Biochemist: The target is a PsbP C-terminal domain-containing protein from a Gracilibacteria bacterium, and the binder is a nanobody.

Target sequence: MQKIIVYLLASMLLLSSCGGNSENPAPKLSQGQPTLLSSGSGFEMYTPEKWSQEGEENLPTPYLGELVLSLRSPSKNYGFSHNLIILKKSLETLVNSSQYSIMNNRATKSKYIQYEKIDAYPIRFRDSDSSRVYIFDAKYNNQTPKLRFIQTAKVCGSDVYLLHFAISLNRSPDDYIKLLETFHCK

Starting nanobody: QVQLQESGGGLVQAGGSLRLSCAASGRTDSLNFMGWFRQAPGKEREFVTAIVVFVDNTNYADSVKGRFTISRDNAKNTAYLQMNSLKPEDTAVYYCAGTDSLGYSSVSDYDYWGQGTQVTVSS

This is the structural model for those sequences.
């Protein structure tokens, strides 16, 4: 009992230092869902606390770039978990985050099945950089259900990150966009 | 389905200038890049320059930087290549190309090609 309490208190202290800081605080989601600060090659971002790392072999083939984060929800919706995929690529042309997001949408939308654009608009990261988010419904392939995708891009120096949430069709994108906006270049 | 048609090639003396045009038609609103490649006799087709279709961001091969300028007229769906200070080694067939890819500098990045226009630079 006391040994567990001391361990939990030490863990809570470590969690408070891992749970963010005044410069990159945890986002406030609409239902108060807990988040944690996840990191990968050259970035940090707040993600849903209960989502777990998933290997590339358990998701549809990566699009264009190196897979640097792959998370899935513990719950299934029509046999498919909500997921976050982050791809990293070397930036070959001098464009900003919004321009790259537009280019990526043009390059990839035909690779989805039953692509239906829902919305696209500007978003702002905490470093004041701006990008364009695309929200669309589609299937990865004939073997996956139709999902809602929320996608954007973030340029970090000579690299660009492609950020992809896939969620159930009737779920609001708003909390997921708040999470995307916490993406931080390291 | 994008159709590309080049014009403006010809014979010019070294140090001279030429302006090439590439008119695009069809589903041009899906393109990310329009570009120019060239192929000299007995050589591989090589990258010359590209422009991002919806902004003025441009990329140049080192061999043409400072001498060639790519531009685009969005109302006419036309890309232009202004070639100044031409050298005999610029002699080639010049090809206009278009792609919706995220890459721009490789032949394999491009799905749409014009038929080519000859540029000959005499010494």
């Amino acid at each position: 009992m006391q040994k567990i309490i001391v361990y939990l208190l030490a863990s809570m202290l470590l969690l408070s230092s891992c749970g963010g800081n005044s410069e990159n605080p945890a986002p406030k989601l609409s239902q108060g869902q807990p988040t944690l600060l996840s990191s990968g090659s050259g970035f940090e971002m707040y993600t849903p606390e209960k989502w777990s790392q998933e290997g590339e072999e358990n998701l549809p083939t990566p699009y264009l770039g190196e897979l640097v984060l792959s998370l899935r929800s513990p719950s299934k919706n029509y046999g498919f978990s909500h997921n976050l995929i982050i791809l990293k690529k070397s930036l070959e042309t001098l464009v900003n985050s919004s321009q790259y997001s537009i280019m990526n949408n043009r390059a990839t939308k035909s690779k989805y099945i039953q692509y239906e654009k829902i919305d696209a608009y500007p978003i702002r990261f905490r470093d004041s950089d701006s990008s364009r988010v695309y929200i669309f419904d589609a299937k990865y392939n004939n073997q996956t259900p139709k999902l809602r995708f929320i996608q954007t891009a973030k340029v970090c120096g000579s690299d660009v990150y492609l950020l992809h949430f896939a969620i159930s069709l009737n779920r609001s994108p708003d909390d997921y966009i708040k999470l995307l906006e916490t993406f931080h270049c390291k | 389905q994008v159709q590309l048609q080049e014009s403006g090639g010809g014979l010019v003396q070294a140090g001279g200038s030429l302006r090439l045009s590439c008119a695009a038609s069809g589903r041009t609103d899906s393109l990310n890049f329009m570009g120019w490649f060239r192929q000299a006799p007995g050589k591989e087709r090589e990258f010359v320059t590209a422009i991002v279709v919806f902004v003025d961001n441009t990329n140049y091969a080192d061999s043409v930087k400072g001498r060639f300028t790519i531009s685009r007229d969005n109302a006419k769906n036309t890309a232009y290549l202004q070639m100044n200070s031409l050298k005999p080694e610029d002699t080639a067939v010049y090809y206009c190309a278009g792609t919706d890819s995220l890459g721009y500098s490789s032949v394999s990045d491009y799905d749409y090609w014009g038929q080519g226009t000859q540029v000959t630079v005499s010494s």

Where do they meet?

Structural biologist: At a target helix spanning Gln99 to Ala107, the loop from Glu92 to Val95, and strand residue Lys89. Numbering is sequential along each chain, with no antibody scheme. All structures and outcomes here are computed, not measured, and real binding may differ.

Biochemist: Round one makes V55N and S101G. Binder Val55 in CDR2 rests against target Gln99, and Ser101 in CDR3 grazes target Ala107. I can only afford improvements. Does this qualify?

Structural biologist: It doesn't; predicted binding falls sharply. No reliable pose emerges, so I can't blame either change alone.

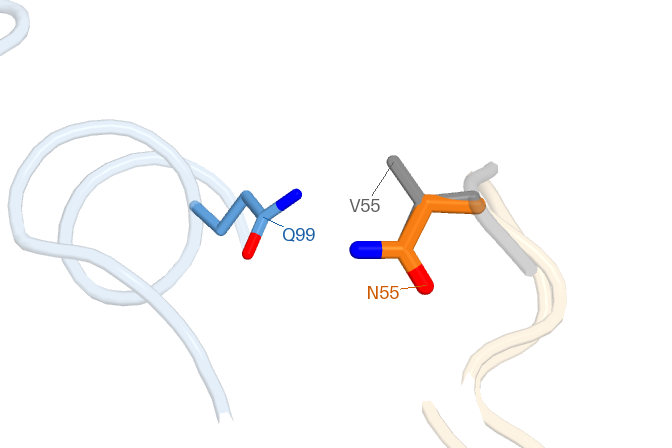
V55N beside target Gln99, with the old side chain gray, the new one orange and target residues blue. Each close-up shows one of several predicted models, with close polar atoms joined by dashes; a bond that most other predictions lack is treated as absent in the text.

Biochemist: Suppose someone swaps in S30I and S101P. These binder serines skim target Arg106 and Ala107, respectively. An upgrade?

Structural biologist: No, a large predicted downgrade, again without a dependable pose. Both rounds replace binder Ser101, hinting that it supports CDR3's shape, though neither isolates it.

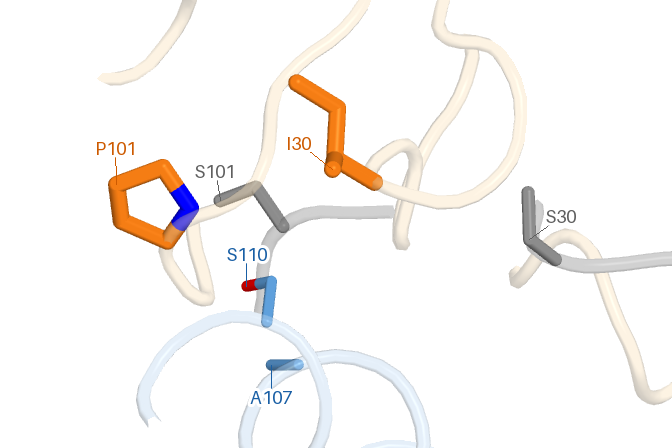
S101P and S30I with target Ala107 and Ser110.

Biochemist: Binder Ser106 in CDR3 has no stable target contact. Is S106D a gain, a loss or neutral?

Structural biologist: Neutral, as modelled. The aspartate doesn't engage the target either. Binder Asp100 gains a backbone-to-backbone hydrogen bond with target Ala107, without evident benefit.

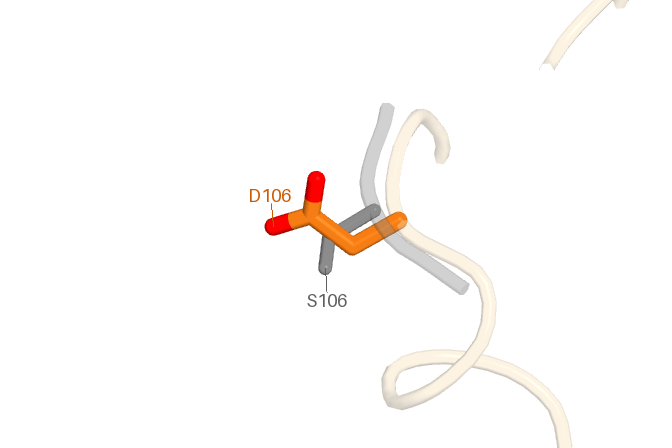
S106D, with no target residue close enough to draw.

Biochemist: In CDR3, Leu102 nestles against target Tyr100, Met103, Asn104 and Ala107, while Gly103 brushes target Glu92. Does L102M with G103N earn a place in my budget?

Structural biologist: It doesn't; expected binding drops. Methionine keeps leucine's partners and asparagine skims target Lys89 and Glu92, but binder Asn32 stops leaning on target Arg106. Leucine's branched shape or glycine's flexibility may suit this loop better.

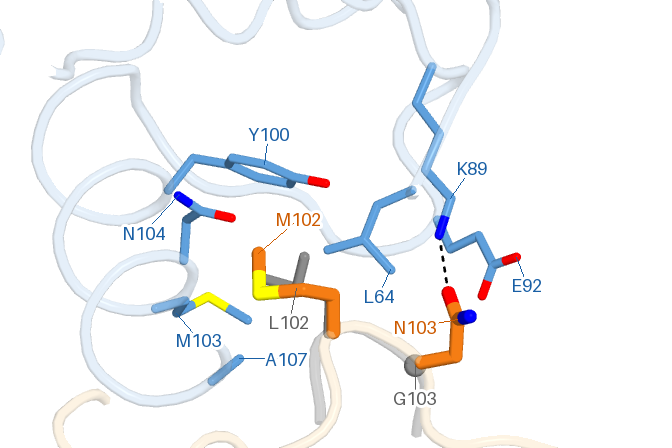
L102M and G103N with target residues including Glu92, Tyr100, Met103, Asn104 and Ala107.

Biochemist: Asp29 in CDR1 just reaches target Arg106. Would D29I be an upgrade?

Structural biologist: No, more of a wash in the prediction. Isoleucine makes no lasting contact, suggesting the aspartate's charge contributes little.

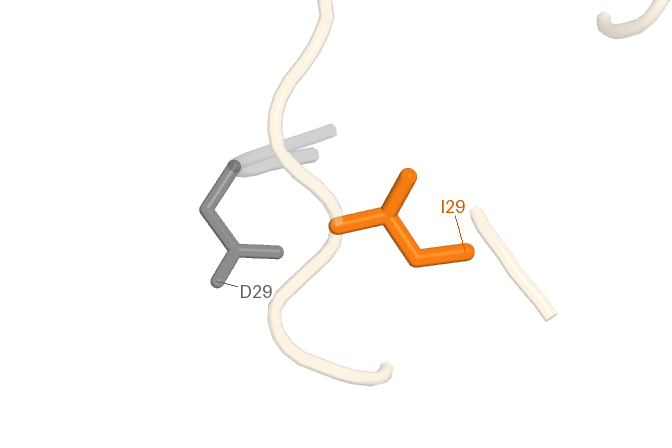
D29I, with no target residue within drawing range.

Biochemist: Val53 in CDR2 has no consistent target partner. How would you label V53T?

Structural biologist: A predicted gain, making this the current lead. Threonine lightly contacts target Arg106. It keeps valine's branched shape but offers a hydroxyl, probably a better neighbor for that charged group.

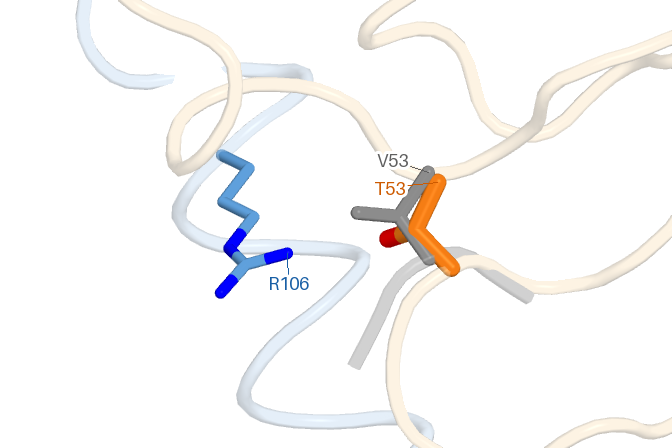
V53T beside target Arg106.

Biochemist: Back to binder Val55, lying against target Gln99. Is V55Y worth paying for?

Structural biologist: No; computed binding falls far below the current lead's. Tyrosine still lies against Gln99, so the contacts don't explain it. Its ring may be too bulky here.

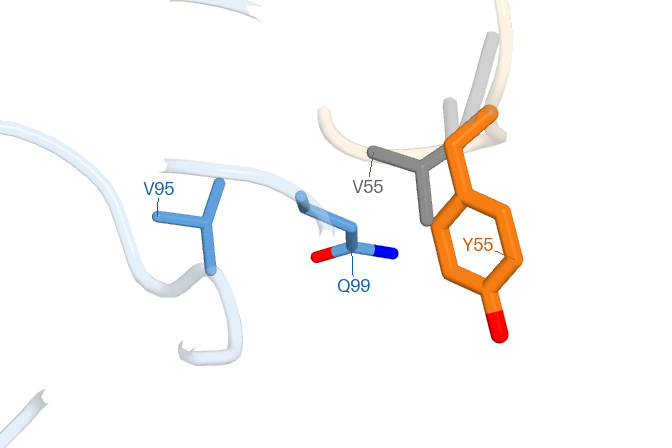
V55Y with target Val95 and Gln99.

Biochemist: Suppose we combine D29G and V52P. Binder Asp29 grazes target Arg106, and Val52 in CDR2 brushes target Thr93, Val95 and Met103. An upgrade?

Structural biologist: No, a steep predicted downgrade. Glycine still grazes Arg106, but proline retains only the faint Thr93 contact. Proline restricts the backbone and might distort CDR2, though the glycine could contribute too.

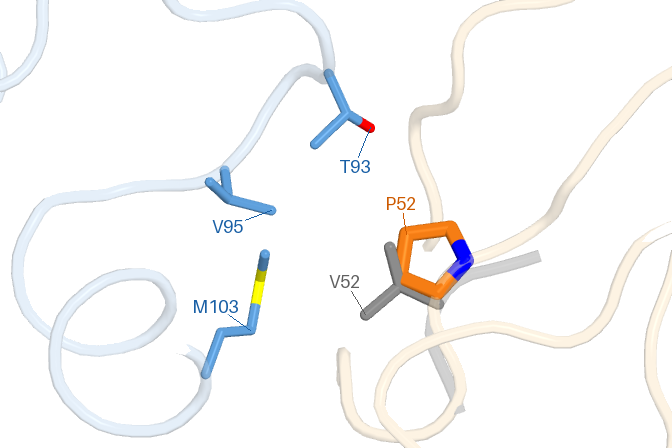
V52P with target Thr93, Val95 and Met103.

Biochemist: Leu31 in CDR1 hydrogen-bonds through its backbone to target Arg106. Gain, loss or neutral for L31F?

Structural biologist: Neutral, by prediction. Phenylalanine keeps that bond, which plausibly depends little on the side chain.

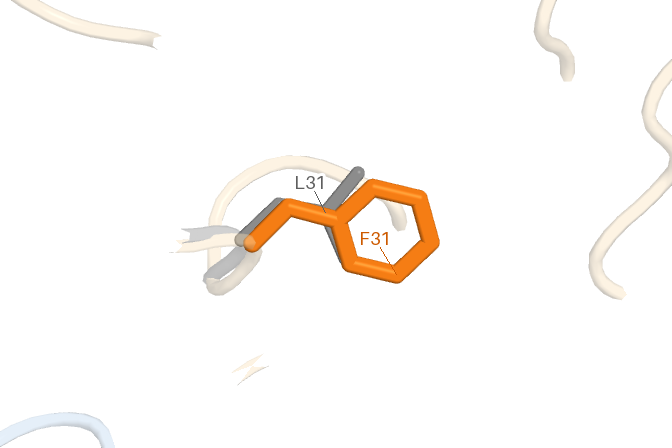
L31F, with no target residue near enough to show.

Biochemist: Next come N32E and S101W. Asn32 in CDR1 hydrogen-bonds to target Met103's backbone and presses against Met103 and Arg106; binder Ser101 skims target Ala107. Does this pair qualify?

Structural biologist: It doesn't; predicted binding plunges, and no trustworthy pose remains. Glutamate's side chain cannot donate asparagine's hydrogen bond, and tryptophan may crowd CDR3. Either could be responsible.

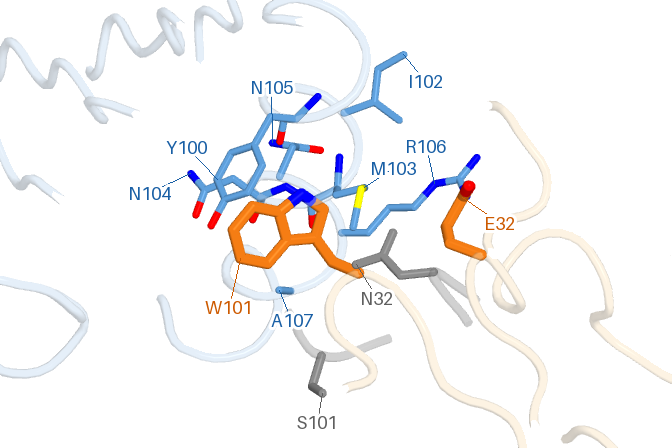
S101W and N32E laid onto the earlier design's pose, with target residues including Met103, Arg106 and Ala107.

Biochemist: Asn57 in CDR2 hydrogen-bonds to target Leu94's backbone and sits against Val95. Asp100 in CDR3 lightly meets target Met103, Arg106 and Ala107. Would N57R with D100V be an upgrade?

Structural biologist: Yes, a predicted upgrade, and both join V53T in the current lead. Arginine keeps those contacts and also lies along target Leu94, while valine retains aspartate's light touches. The longer side chain may help, as may removing a charge beside nonpolar target residues; I can't separate them.

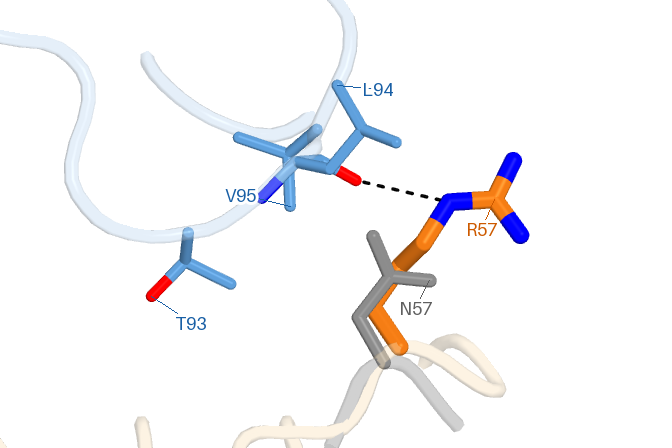
N57R with target Thr93, Leu94 and Val95.

Biochemist: Now label M34I with R57V. Met34 in CDR1 lacks a stable target contact, while binder Arg57 has that hold on target Leu94 and Val95.

Structural biologist: A modelled gain, and both enter the current lead. Isoleucine makes no lasting contact, and valine keeps only the Val95 packing, so the contacts don't explain the improvement. Perhaps a compact nonpolar group suffices there, or isoleucine steadies the nanobody internally.

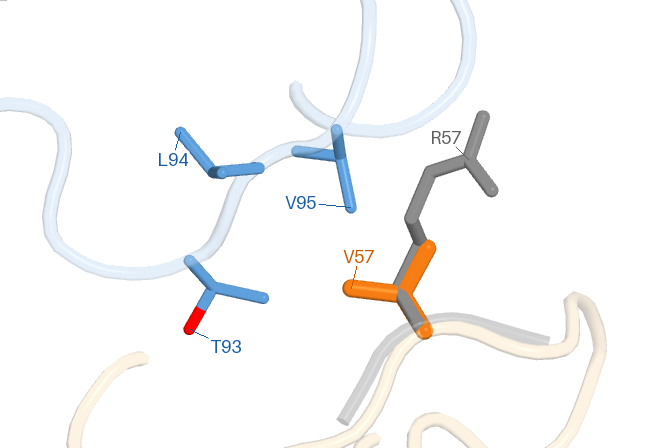
R57V with target Thr93, Leu94 and Val95.

Biochemist: Phe54 in CDR2 covers target Gln99, Ile102, Met103 and Arg106, and binder Val55 also meets Gln99. Does F54V with V55N make my budget?

Structural biologist: It doesn't; expected binding is flat. The smaller valine keeps target Gln99 and Met103, while asparagine rests on Gln99 and hydrogen-bonds to it and to target Leu94's backbone. Binder Val52 and Val100 settle against target Thr93 and Ala107, respectively, and binder Tyr104 bonds to target Glu92's backbone, but binder Val57 leaves target Val95. The new contacts may offset the lost ring.

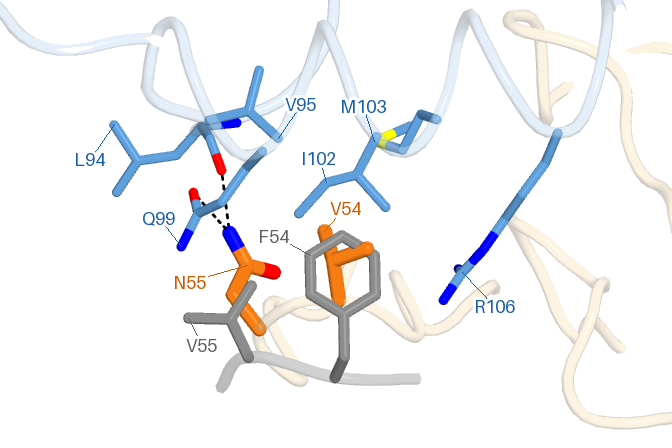
F54V and V55N with target Leu94, Val95, Gln99, Ile102, Met103 and Arg106.

Biochemist: Suppose someone introduces N32F and V100E. Binder Asn32 still bonds to target Met103's backbone and lies against Met103 and Arg106; binder Val100 grazes both, plus Ala107. An upgrade?

Structural biologist: No, a large predicted downgrade, with no credible pose. Phenylalanine's ring cannot supply the hydrogen bond, and glutamate returns a negative charge to binder position 100. Either may hurt.

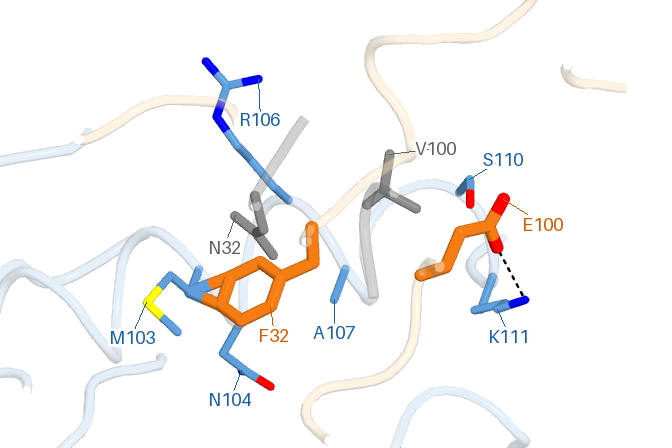
N32F and V100E with target residues including Met103, Arg106 and Ala107.

Biochemist: In the current lead, Asp29's backbone hydrogen-bonds to target Arg106. What label does D29L get?

Structural biologist: Neutral, as computed. Leucine preserves the backbone bond, again suggesting that this side chain matters little.

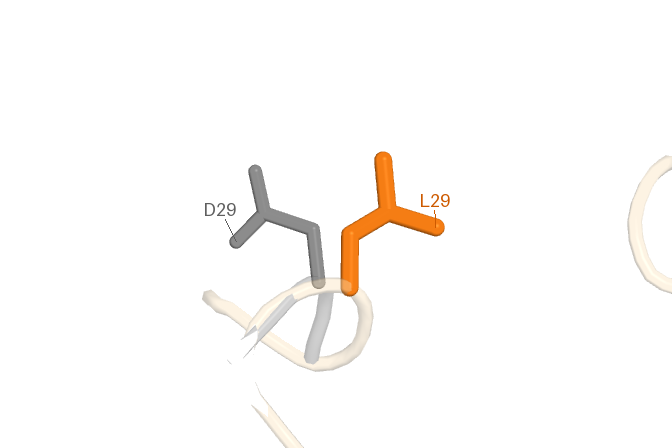
D29L, with no target residue close enough to appear.

Biochemist: Asn59 in CDR2 now only brushes target Glu92 and Thr93, and binder Val100 skims target Met103, Arg106 and Ala107. Does N59S with V100L qualify?

Structural biologist: It doesn't; predicted binding declines. Serine has no steady partner, and leucine loses the touch on Met103. Serine may be too short, or leucine a poorer fit.

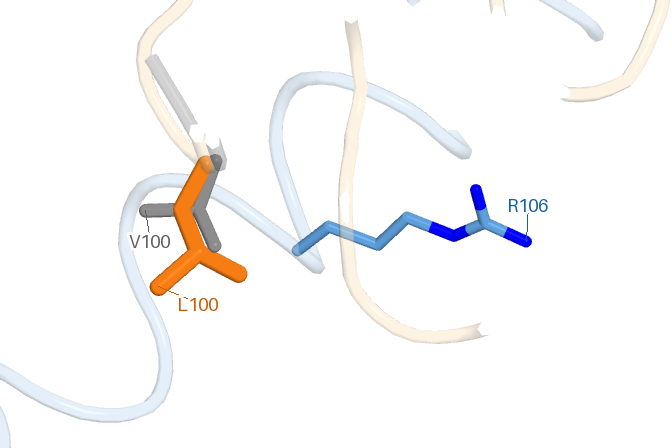
V100L beside target Arg106.

Biochemist: Which design comes out best?

Structural biologist: The one carrying M34I, V53T, N57V and D100V relative to the start. Its predicted binding is far better, with a confidently modelled interface.

Final sequence: QVQLQESGGGLVQAGGSLRLSCAASGRTDSLNFIGWFRQAPGKEREFVTAIVTFVDVTNYADSVKGRFTISRDNAKNTAYLQMNSLKPEDTAVYYCAGTVSLGYSSVSDYDYWGQGTQVTVSS

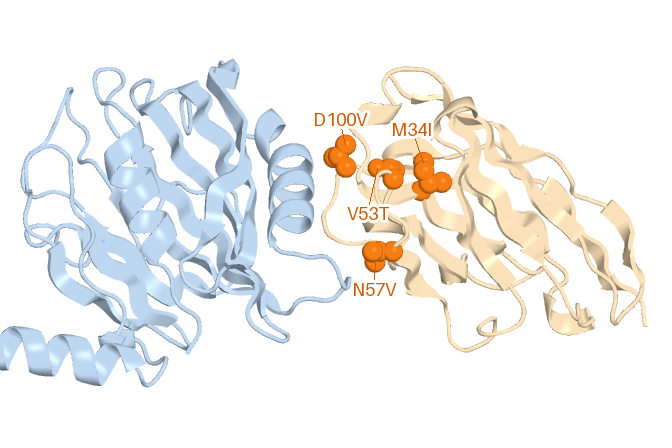
The final complex, with the target pale blue, the binder pale orange and side chains differing from the start as orange spheres.

Biochemist: So what does this target want from a binder?

Structural biologist: The predictions favor nonpolar cover around target Met103, supplied by binder Phe33, Val52, Phe54 and Leu102, with Asn32's amide bonding to that methionine's backbone. Target Arg106 takes hydrogen bonds from binder Thr53's hydroxyl and the backbone at binder positions 29 and 31, where side chains can vary. Compact binder valines at 55 and 57 meet target Gln99 and Val95, and binder Tyr104 rests against target Glu92.

In the binder, the predictions support threonine at 53 and argue against tyrosine at 55, each shown by a lone change. More tentatively, since the evidence comes from pairs, they favor keeping Asn32, Ile34, Asn59, Val100, Ser101, Leu102 and Gly103, and avoiding proline at 52.